# Designing a nanobody against a phage replisome organizer domain

The target is the phage replisome organizer N-terminal domain-containing protein from Lactococcus; its residues, like the binder's, are numbered sequentially along the chain shown.

Target sequence: MVEISWIKLSVNIFDDEKMKLIDEMPENDAIFRIWVYLLSLAGKTNDSGLVYLSNHIPYTDEMISALCNRPVSTVRLALKTFRDFGLIEIYDNNMIGISNWEKHQNIDGMV

Starting nanobody, the first baseline: QVQLQESGGGLVQAGGSLRLSCAASGNSLSVSAMGWYRQAPGKEREFVAAISRRGSAVYADSVKGRFTISRDNAKNTVYLQMNSLKPEDTAVYYCASLRYGYWGQGTQVTVSS

The predicted pose of the binder on its target:
């Protein structure tokens, strides 16, 4: 597997309609930080936007809570928001995938 | 404290239209980001649309192009215009304040084939 050291981030990220809605939510700064953390994990996995540990083990909300040093309730709010807004998909096995990952990394960066 | 009251639900034939309203009362800060969710029998409540204080809107893929969320800040009211309705849109529709987590009581929308 080829490892990458960085990912694209659109310079227009704060003009995005989804990010503008997040700015009006409770804990908006924490939600945004968790978003960037998921993007970093997806980049490290380097598997079409999927976010998992070795052997394809999905991250749990408790793991993300520990890694981000945020309450699990905050992580659950963030994941629900990302799913509702179409920023991520959560598959039947609880695997998290960044929506439109290849499009964003090949053309315009993550937004 | 914020209270949200939905209205405008009803029975409509497939292909028809309805306009839902959500009147908010209380502190003006409670009408920042607002959303619509729906829950069909036996299913989990799902996201439909949301709108920011300034009018930025996001839609679930299942309703894009058919539903339009809008707001009238002078009236503290949020609207959901639902066009080209399908039987799959049958659900109780809930208005929500995304910042504070307040929910309305819900309004039933039934789309007959």
């Amino acid at each position: 597997m080829v490892e990458i050291s960085w990912i694209k981030l659109s310079v227009n990220i704060f003009d995005d309609e989804k990010m503008k809605l997040i700015d009006e939510m409770p804990e908006n700064d924490a939600i945004f930080r968790i978003w960037v953390y998921l993007l970093s994990l997806a980049g490290k996995t380097n598997d079409s936007g999927l976010v998992y540990l070795s052997n394809h083990i999905p991250y749990t909300d408790e793991m993300i809570s520990a890694l981000c040093n945020r309450p699990v309730s905050t992580v659950r709010l963030a994941l629900k928001t990302f799913r509702d807004f179409g920023l991520i998909e959560i598959y039947d096995n609880n695997m998290i995938g960044i929506s439109n990952w290849e499009k964003h990394q090949n053309i315009d960066g993550m937004v | 404290q914020v209270q949200l009251q939905e209205s405008g639900g009803g029975l409509v034939q497939a292909g028809g239209s309805l306009r839902l309203s959500c009147a908010a009362s209380g502190n003006s800060l409670s009408v920042s980001a607002m959303g619509w969710y729906r829950q069909a029998p036996g299913k989990e409540r799902e996201f439909v649309a949301a709108i920011s204080r300034r009018g930025s809107a996001v839609y679930a893929d299942s309703v894009k192009g058919r539903f339009t969320i809008s707001r009238d800040n002078a009236k503290n009211t949020v609207y959901l215009q639902m066009n080209s309705l399908k039987p799959e849109d049958t659900a109780v529709y809930y208005c929500a304040s995304l910042r504070y987590g307040y929910w309305g009581q819900g309004t039933q929308v039934t789309v007959s084939s």

Every structure and every change in binding described here was computed with a structure prediction model, and none was measured in the laboratory.

## CDR1, CDR2 and CDR3 around Glu24

The first round combined Ala33Gly in CDR1 with Ser52Val and Arg53Lys in CDR2. Predicted affinity was far lower, and the starting design remained the baseline. In that design, Ala33 and Arg53 each made a backbone hydrogen bond to the target's Glu24, Ala33 also packed against Glu24, and Ser52 packed against the target's Leu21. The model could not place the triple mutant on the target with confidence, so its new contacts cannot be read. Glycine may have loosened the backbone at 33, but the three changes were never separated.

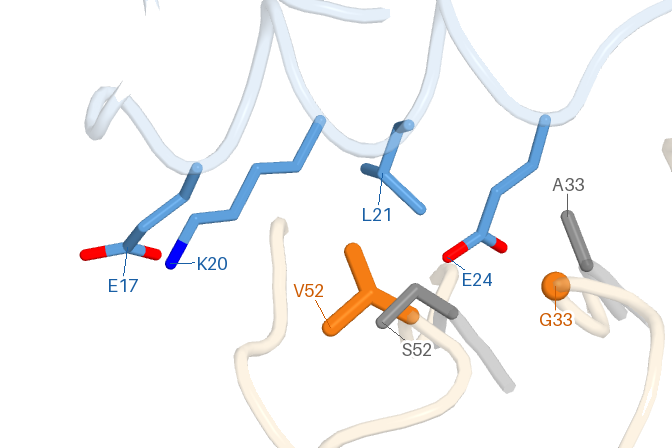
Close-up of Ser52Val and Ala33Gly near target residues Glu17, Lys20, Leu21 and Glu24, with the old side chains in gray, the new ones in orange and the target's residues in blue. Dashes in these pictures mark polar contacts in a single prediction; the text follows the consensus of the predictions, so the two can differ.

The next round joined Arg54Asn in CDR2 to Leu98Lys and Arg99Val in CDR3. The predicted effect was close to nil, so the baseline stood. Arg54 had made only glancing contact with the target's Glu24, and Asn54 made no lasting contact at all. Lys98 stayed as marginal as Leu98 had been, near Met25 and Pro26 on a target loop. Val99 gave up the packing of Arg99 against Pro26 and settled against Met25 and Phe85 instead. One modest contact seems to have been exchanged for another, which would fit the flat result.

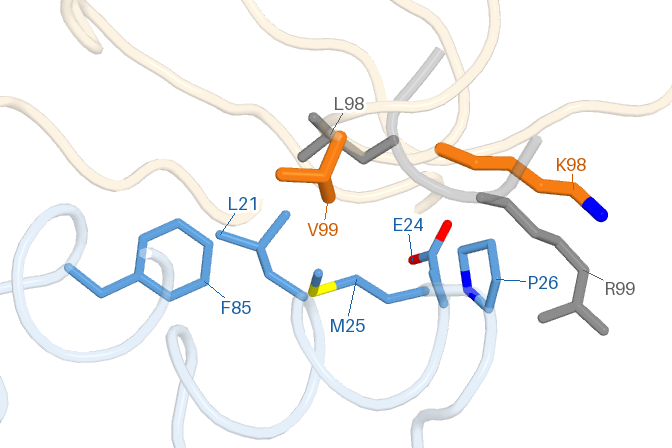
Close-up of Arg99Val and Leu98Lys, the old binder laid onto the new pose, with target residues Leu21, Glu24, Met25, Pro26 and Phe85.

## Position 58 and the surrounding loops

Val58Phe was tested alone. The variant ranked far worse than the baseline and was dropped. Val58, in CDR2, touched four target residues: Glu17, Lys18, Leu21 and Phe85. Phenylalanine is also hydrophobic, so lost greasiness is an unlikely culprit. The likelier inference is size, with the larger ring fitting poorly in this version of the interface. No reliable placement of Phe58 emerged to confirm that.

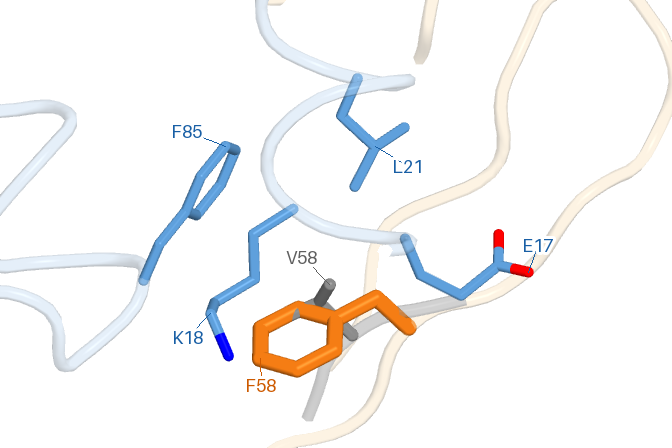
Close-up of Val58Phe with target residues Glu17, Lys18, Leu21 and Phe85.

Three mutations followed together: Ser32Gly and Ala33Tyr in CDR1, and Leu98Met in CDR3. Predicted affinity was lower, and the baseline did not change. Ser32 and Leu98 had been peripheral, the first grazing Glu24 and the second Met25 and Pro26. Ala33 was the substantial contact, held to Glu24 by its backbone and by packing. A bulky tyrosine may not fit where so small a side chain had sat, though the prediction gave no dependable pose and the other two mutations may have contributed.

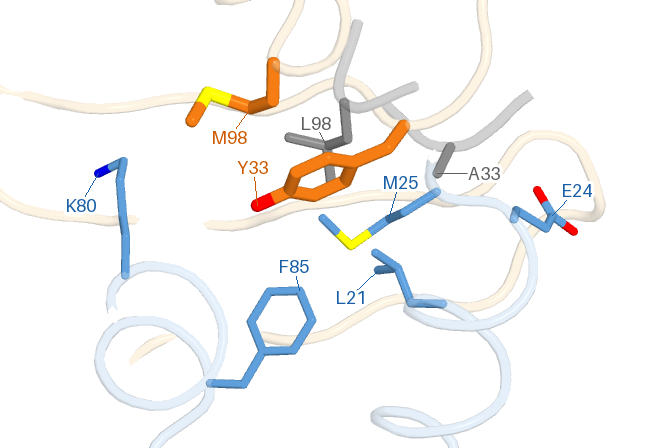
Close-up of Ala33Tyr and Leu98Met with target residues Leu21, Glu24, Met25, Lys80 and Phe85.

Ser56Asn in CDR2 was then paired with Arg99Lys in CDR3. The pair ranked far worse, leaving the baseline in place. Ser56 had hydrogen-bonded to the target's Glu17 and packed on Glu17 and Lys20, while Arg99 had packed on Pro26. Both substitutions are conservative: asparagine is still polar and lysine still positive. With the mutant's position on the target uncertain, the contacts do not explain so large a drop, nor do they show which mutation mattered more.

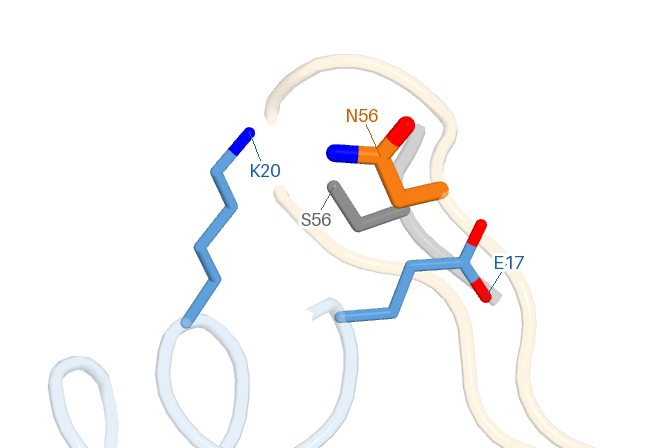
Close-up of Ser56Asn with target residues Glu17 and Lys20.

## The CDR2 segment facing Leu21 and Glu24

In another round, CDR2 took Ser52Thr, Arg53Gly and Ala57Gly at once. The predicted effect was negative, and none of the three was kept. Before the change, Ser52 packed on Leu21, Arg53 bonded to Glu24 through its backbone, and Ala57 only brushed Glu17. Because the backbone makes the bond at 53, glycine could in principle preserve it. Two new glycines, however, may have made the loop too flexible to hold its shape. That remains an inference, since the model settled on no trustworthy pose.

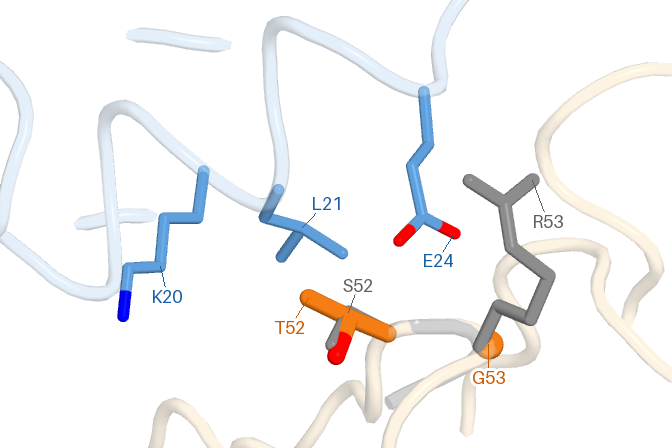
Close-up of Ser52Thr and Arg53Gly with target residues Lys20, Leu21 and Glu24.

Ala33Tyr returned in the next round, now beside Ser52Leu. Predicted affinity fell sharply, and the baseline was retained. The two positions had supplied the contacts with Glu24 and Leu21 respectively. Leucine should suit a hydrophobic neighbour such as Leu21, but any such benefit did not rescue the pair. Added bulk at both small positions is a plausible cause, although the variant's contacts could not be resolved and the two effects cannot be told apart.

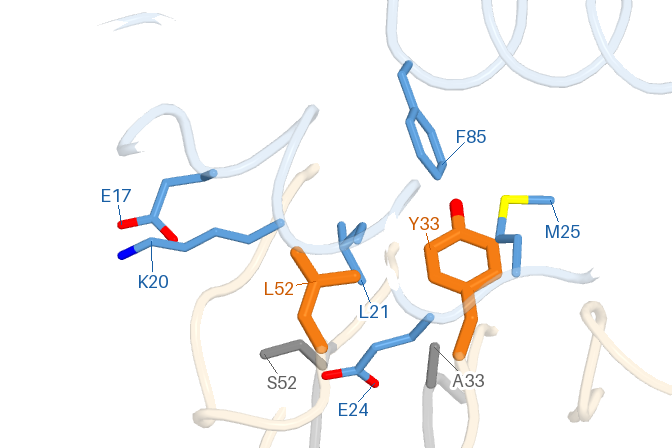
Close-up of Ala33Tyr and Ser52Leu, the variant laid onto the earlier design's pose, with target residues Glu17, Lys20, Leu21, Glu24, Met25 and Phe85.

Val58Tyr came next, as a single mutation. It ranked far worse, and valine stayed at 58. The position's contacts with Glu17, Lys18, Leu21 and Phe85 were replaced by nothing the model could state with confidence. Tyrosine resembles phenylalanine in size but carries a hydroxyl group, so this result agrees with the earlier one: in this baseline, a large aromatic ring appears unwelcome at 58, with or without that polar group.

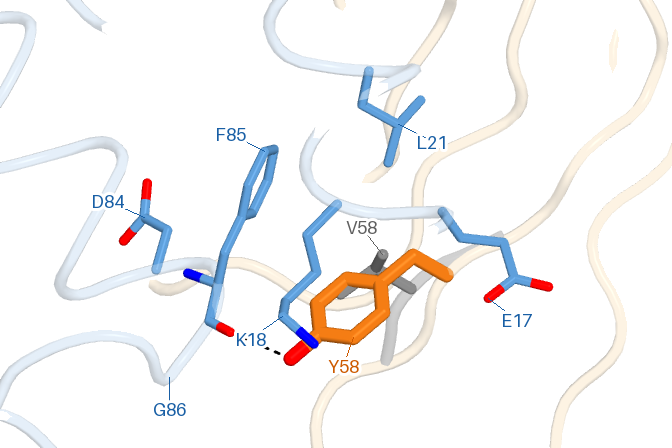
Close-up of Val58Tyr with target residues Glu17, Lys18, Leu21, Asp84, Phe85 and Gly86.

Ile51Arg and Ser52Thr were then introduced together in CDR2. The predicted effect was negative, and the baseline survived. This time the interface could be read. Thr52 kept the packing on Leu21 and added packing on Glu24, whereas Arg51 lost even the slight touch that Ile51 had made on Leu21. Putting a charged side chain in place of a hydrophobic one, without a partner on the target, is a reasonable suspect, though the pair was not split.

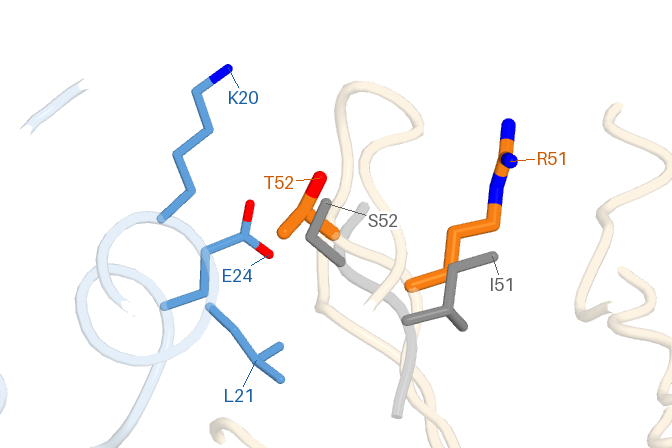
Close-up of Ser52Thr and Ile51Arg with target residues Lys20, Leu21 and Glu24.

The following round changed Ala50Arg and Ser56Asn in CDR2 and Arg99Gln in CDR3. This combination ranked far worse than the baseline and was set aside. Ala50 had packed on Leu21, Ser56 had bonded to Glu17, and Arg99 had packed on Pro26. A long, charged arginine is a poor match for the small hydrophobic contact at 50, which may be part of the reason. With three mutations and no firm pose, the blame cannot be assigned.

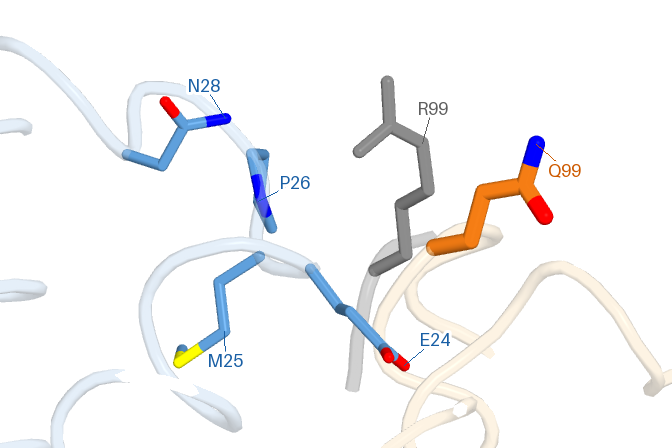
Close-up of Arg99Gln, the variant laid onto the earlier design's pose, with target residues Glu24, Met25, Pro26 and Asn28.

## Residue 54 opposite Lys20, and the CDR3 loop

Arg54Asp was made alone in CDR2. Predicted affinity was higher, and Asp54 was carried forward in a new baseline. Arg54 had barely reached Glu24; Asp54 instead formed a salt bridge with the target's Lys20. The likely reason is charge: an acidic side chain attracts the lysine, which the original arginine would have repelled. Since nothing else was mutated, the gain belongs to this substitution.

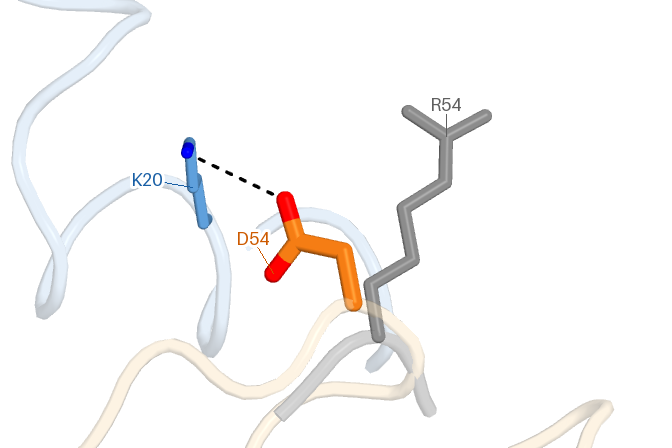
Close-up of Arg54Asp with target residue Lys20.

With Asp54 in place, Leu98Phe and Arg99Gln were tried in CDR3. The pair ranked level with the baseline and was not adopted. Phe98 packed firmly on the target's Phe85, where Leu98 had made only light contacts with Leu21, Met25, Pro26 and Phe85. The framework residue Tyr37 also gained hydrogen bonds to Lys80 and Asp84, along with packing on Asp84. Against that, Arg99 had been packing on Glu24, and the uncharged Gln99 merely grazed Glu24 and Pro26. The gains and the loss may have cancelled out.

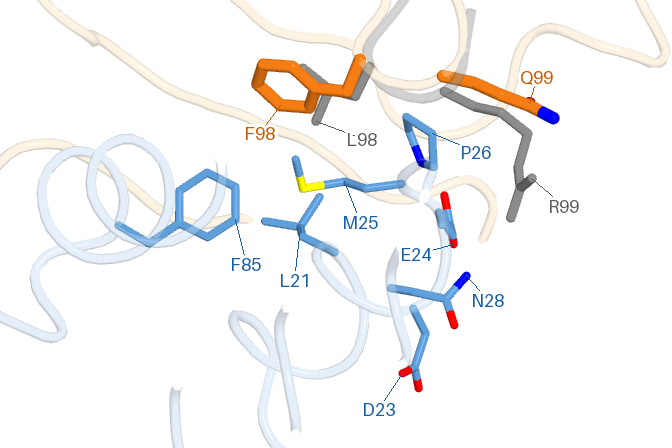
Close-up of Leu98Phe and Arg99Gln with target residues Leu21, Asp23, Glu24, Met25, Pro26, Asn28 and Phe85.

## Positions 58 and 101, and CDR2 revisited

Val58Phe reappeared, this time with Gly101Leu in CDR3. The predicted effect was positive, and both mutations joined Asp54 in the baseline. Phe58 packed on Glu17, Lys18 and Phe85 but gave up Leu21. Leu101 packed on Pro26 and Leu77, where Gly101 had made no steady contact. Elsewhere, the binder's Glu44 gained a salt bridge with Arg83, while Ser56 stopped packing on Glu17. A hydrophobic side chain in place of a bare glycine may well have helped, but Gly101Leu was never tested alone. The result does show that Phe58 can be tolerated in a changed context.

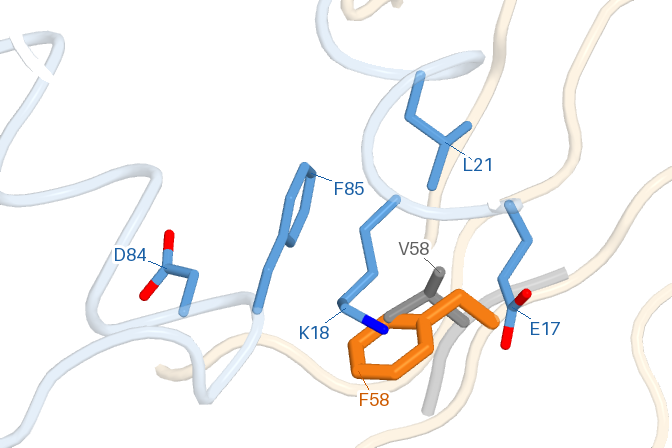
Close-up of Val58Phe with target residues Glu17, Lys18, Leu21, Asp84 and Phe85.

Position 54 was then revisited with a single mutation, Asp54Trp. Predicted affinity was far lower, so aspartate was kept. Tryptophan cannot replace aspartate's negative charge, and the salt bridge with Lys20 disappeared, leaving only a light touch on Glu24. Ser56 also lost a hydrogen bond to Lys20. Phe58 gained packing on Leu21, evidently too little to compensate. The lost charge pairing is the simplest explanation.

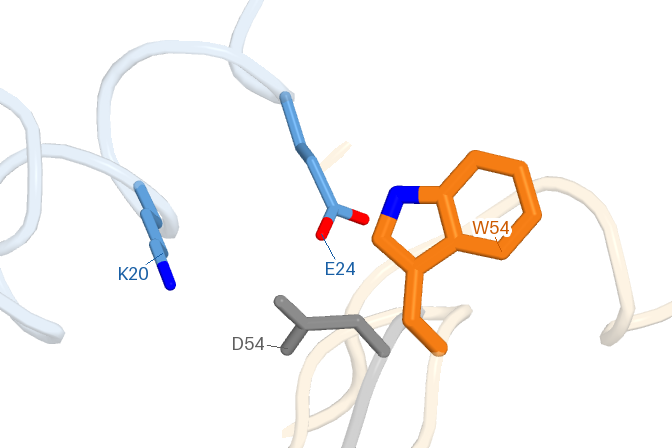
Close-up of Asp54Trp with target residues Lys20 and Glu24.

Three CDR2 mutations came next: Ser52Thr, Arg53Lys and Phe58Leu. The trio ranked better, and all three entered the baseline. Thr52 packed on Lys20 and Leu21, which Ser52 had only grazed. Lys53 preserved both the backbone hydrogen bond and the packing on Glu24. Leu58 held on to Glu17, Lys18 and Phe85 and restored contact with Leu21, and Tyr37 gained a hydrogen bond to Asp84. Leucine's flexible, hydrophobic side chain may suit this mixed surface better than a rigid ring, but the share owed to each mutation is unknown.

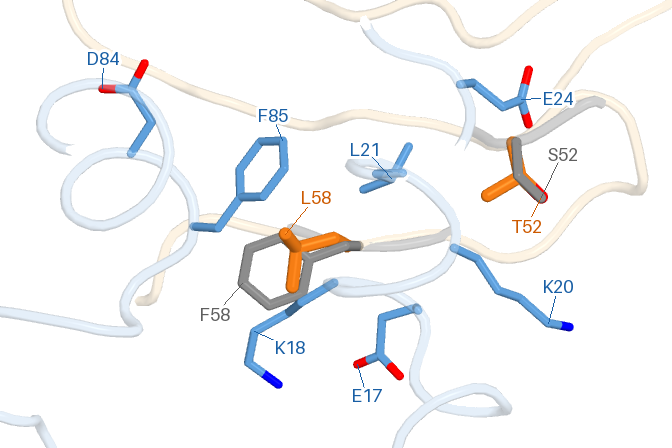
Close-up of Phe58Leu and Ser52Thr with target residues Glu17, Lys18, Lys20, Leu21, Glu24, Asp84 and Phe85.

Thr52Ile, Ser56Asp and Ala57Lys were tested together on that baseline. They ranked worse, and none was retained. Several contacts nonetheless looked richer: Ile52 packed on Glu17, Lys20 and Leu21, Asp56 exchanged a hydrogen bond to Lys20 for a salt bridge, and the backbone of Arg45 bonded to Lys80. Lys57 still only brushed Glu17. The costs were Tyr37's bond to Asp84 and Leu58's packing on Leu21. Asp54 already paired with Lys20, so a second acid there may have added little.

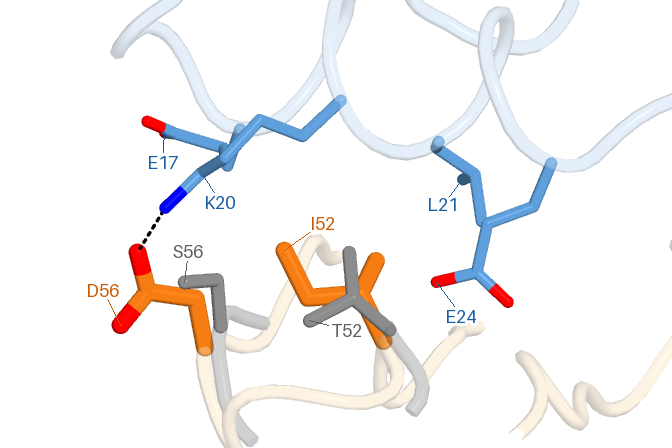
Close-up of Thr52Ile and Ser56Asp with target residues Glu17, Lys20, Leu21 and Glu24.

The best design overall was therefore the baseline carrying Ser52Thr, Arg53Lys, Arg54Asp, Val58Leu and Gly101Leu, which ranked far better than the starting nanobody in the predictions.

Final nanobody: QVQLQESGGGLVQAGGSLRLSCAASGNSLSVSAMGWYRQAPGKEREFVAAITKDGSALYADSVKGRFTISRDNAKNTVYLQMNSLKPEDTAVYYCASLRYLYWGQGTQVTVSS

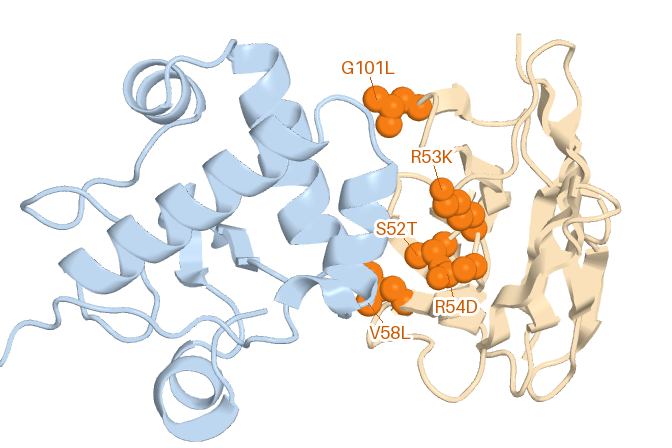
The whole final complex, with the target in pale blue, the binder in pale orange and the side chains that differ from the start shown as orange spheres.

## What this target wants from a binder

The predictions favor a CDR2 that matches a mixed surface of charge and grease. The clearest lesson is at 54, where single mutations showed a gain for aspartate, facing Lys20, and a large loss when tryptophan replaced it. Position 58 favors a medium-sized hydrophobic side chain that can reach Glu17, Lys18, Leu21 and Phe85. Leucine served in the best design, while phenylalanine and tyrosine each failed alone in the original context; phenylalanine did better only alongside Leu101.

Small residues look safest at 33 and 50, near Glu24 and Leu21. Glycine and tyrosine at 33, and arginine at 50, all appeared in combinations that ranked worse. Threonine at 52 belongs to the best design but also featured in two losing combinations, so its value depends on its partners. At 53 the key bond comes from the backbone, and lysine kept it in the final design. Serine at 56 is the cautious choice, since asparagine and aspartate appeared only in losing combinations.

In CDR3, a leucine at 101 is favored for packing on Pro26 and Leu77, though its own contribution was not isolated. Positions 98 and 99 gave no clear preference. The framework residues Tyr37 and Phe47, which contact Asp84 in the final model, were never mutated, and keeping them is prudent.

What to avoid, on this evidence, is a large ring in a tight spot, a charge without a partner, and the assumption that more contacts mean a better predicted binder.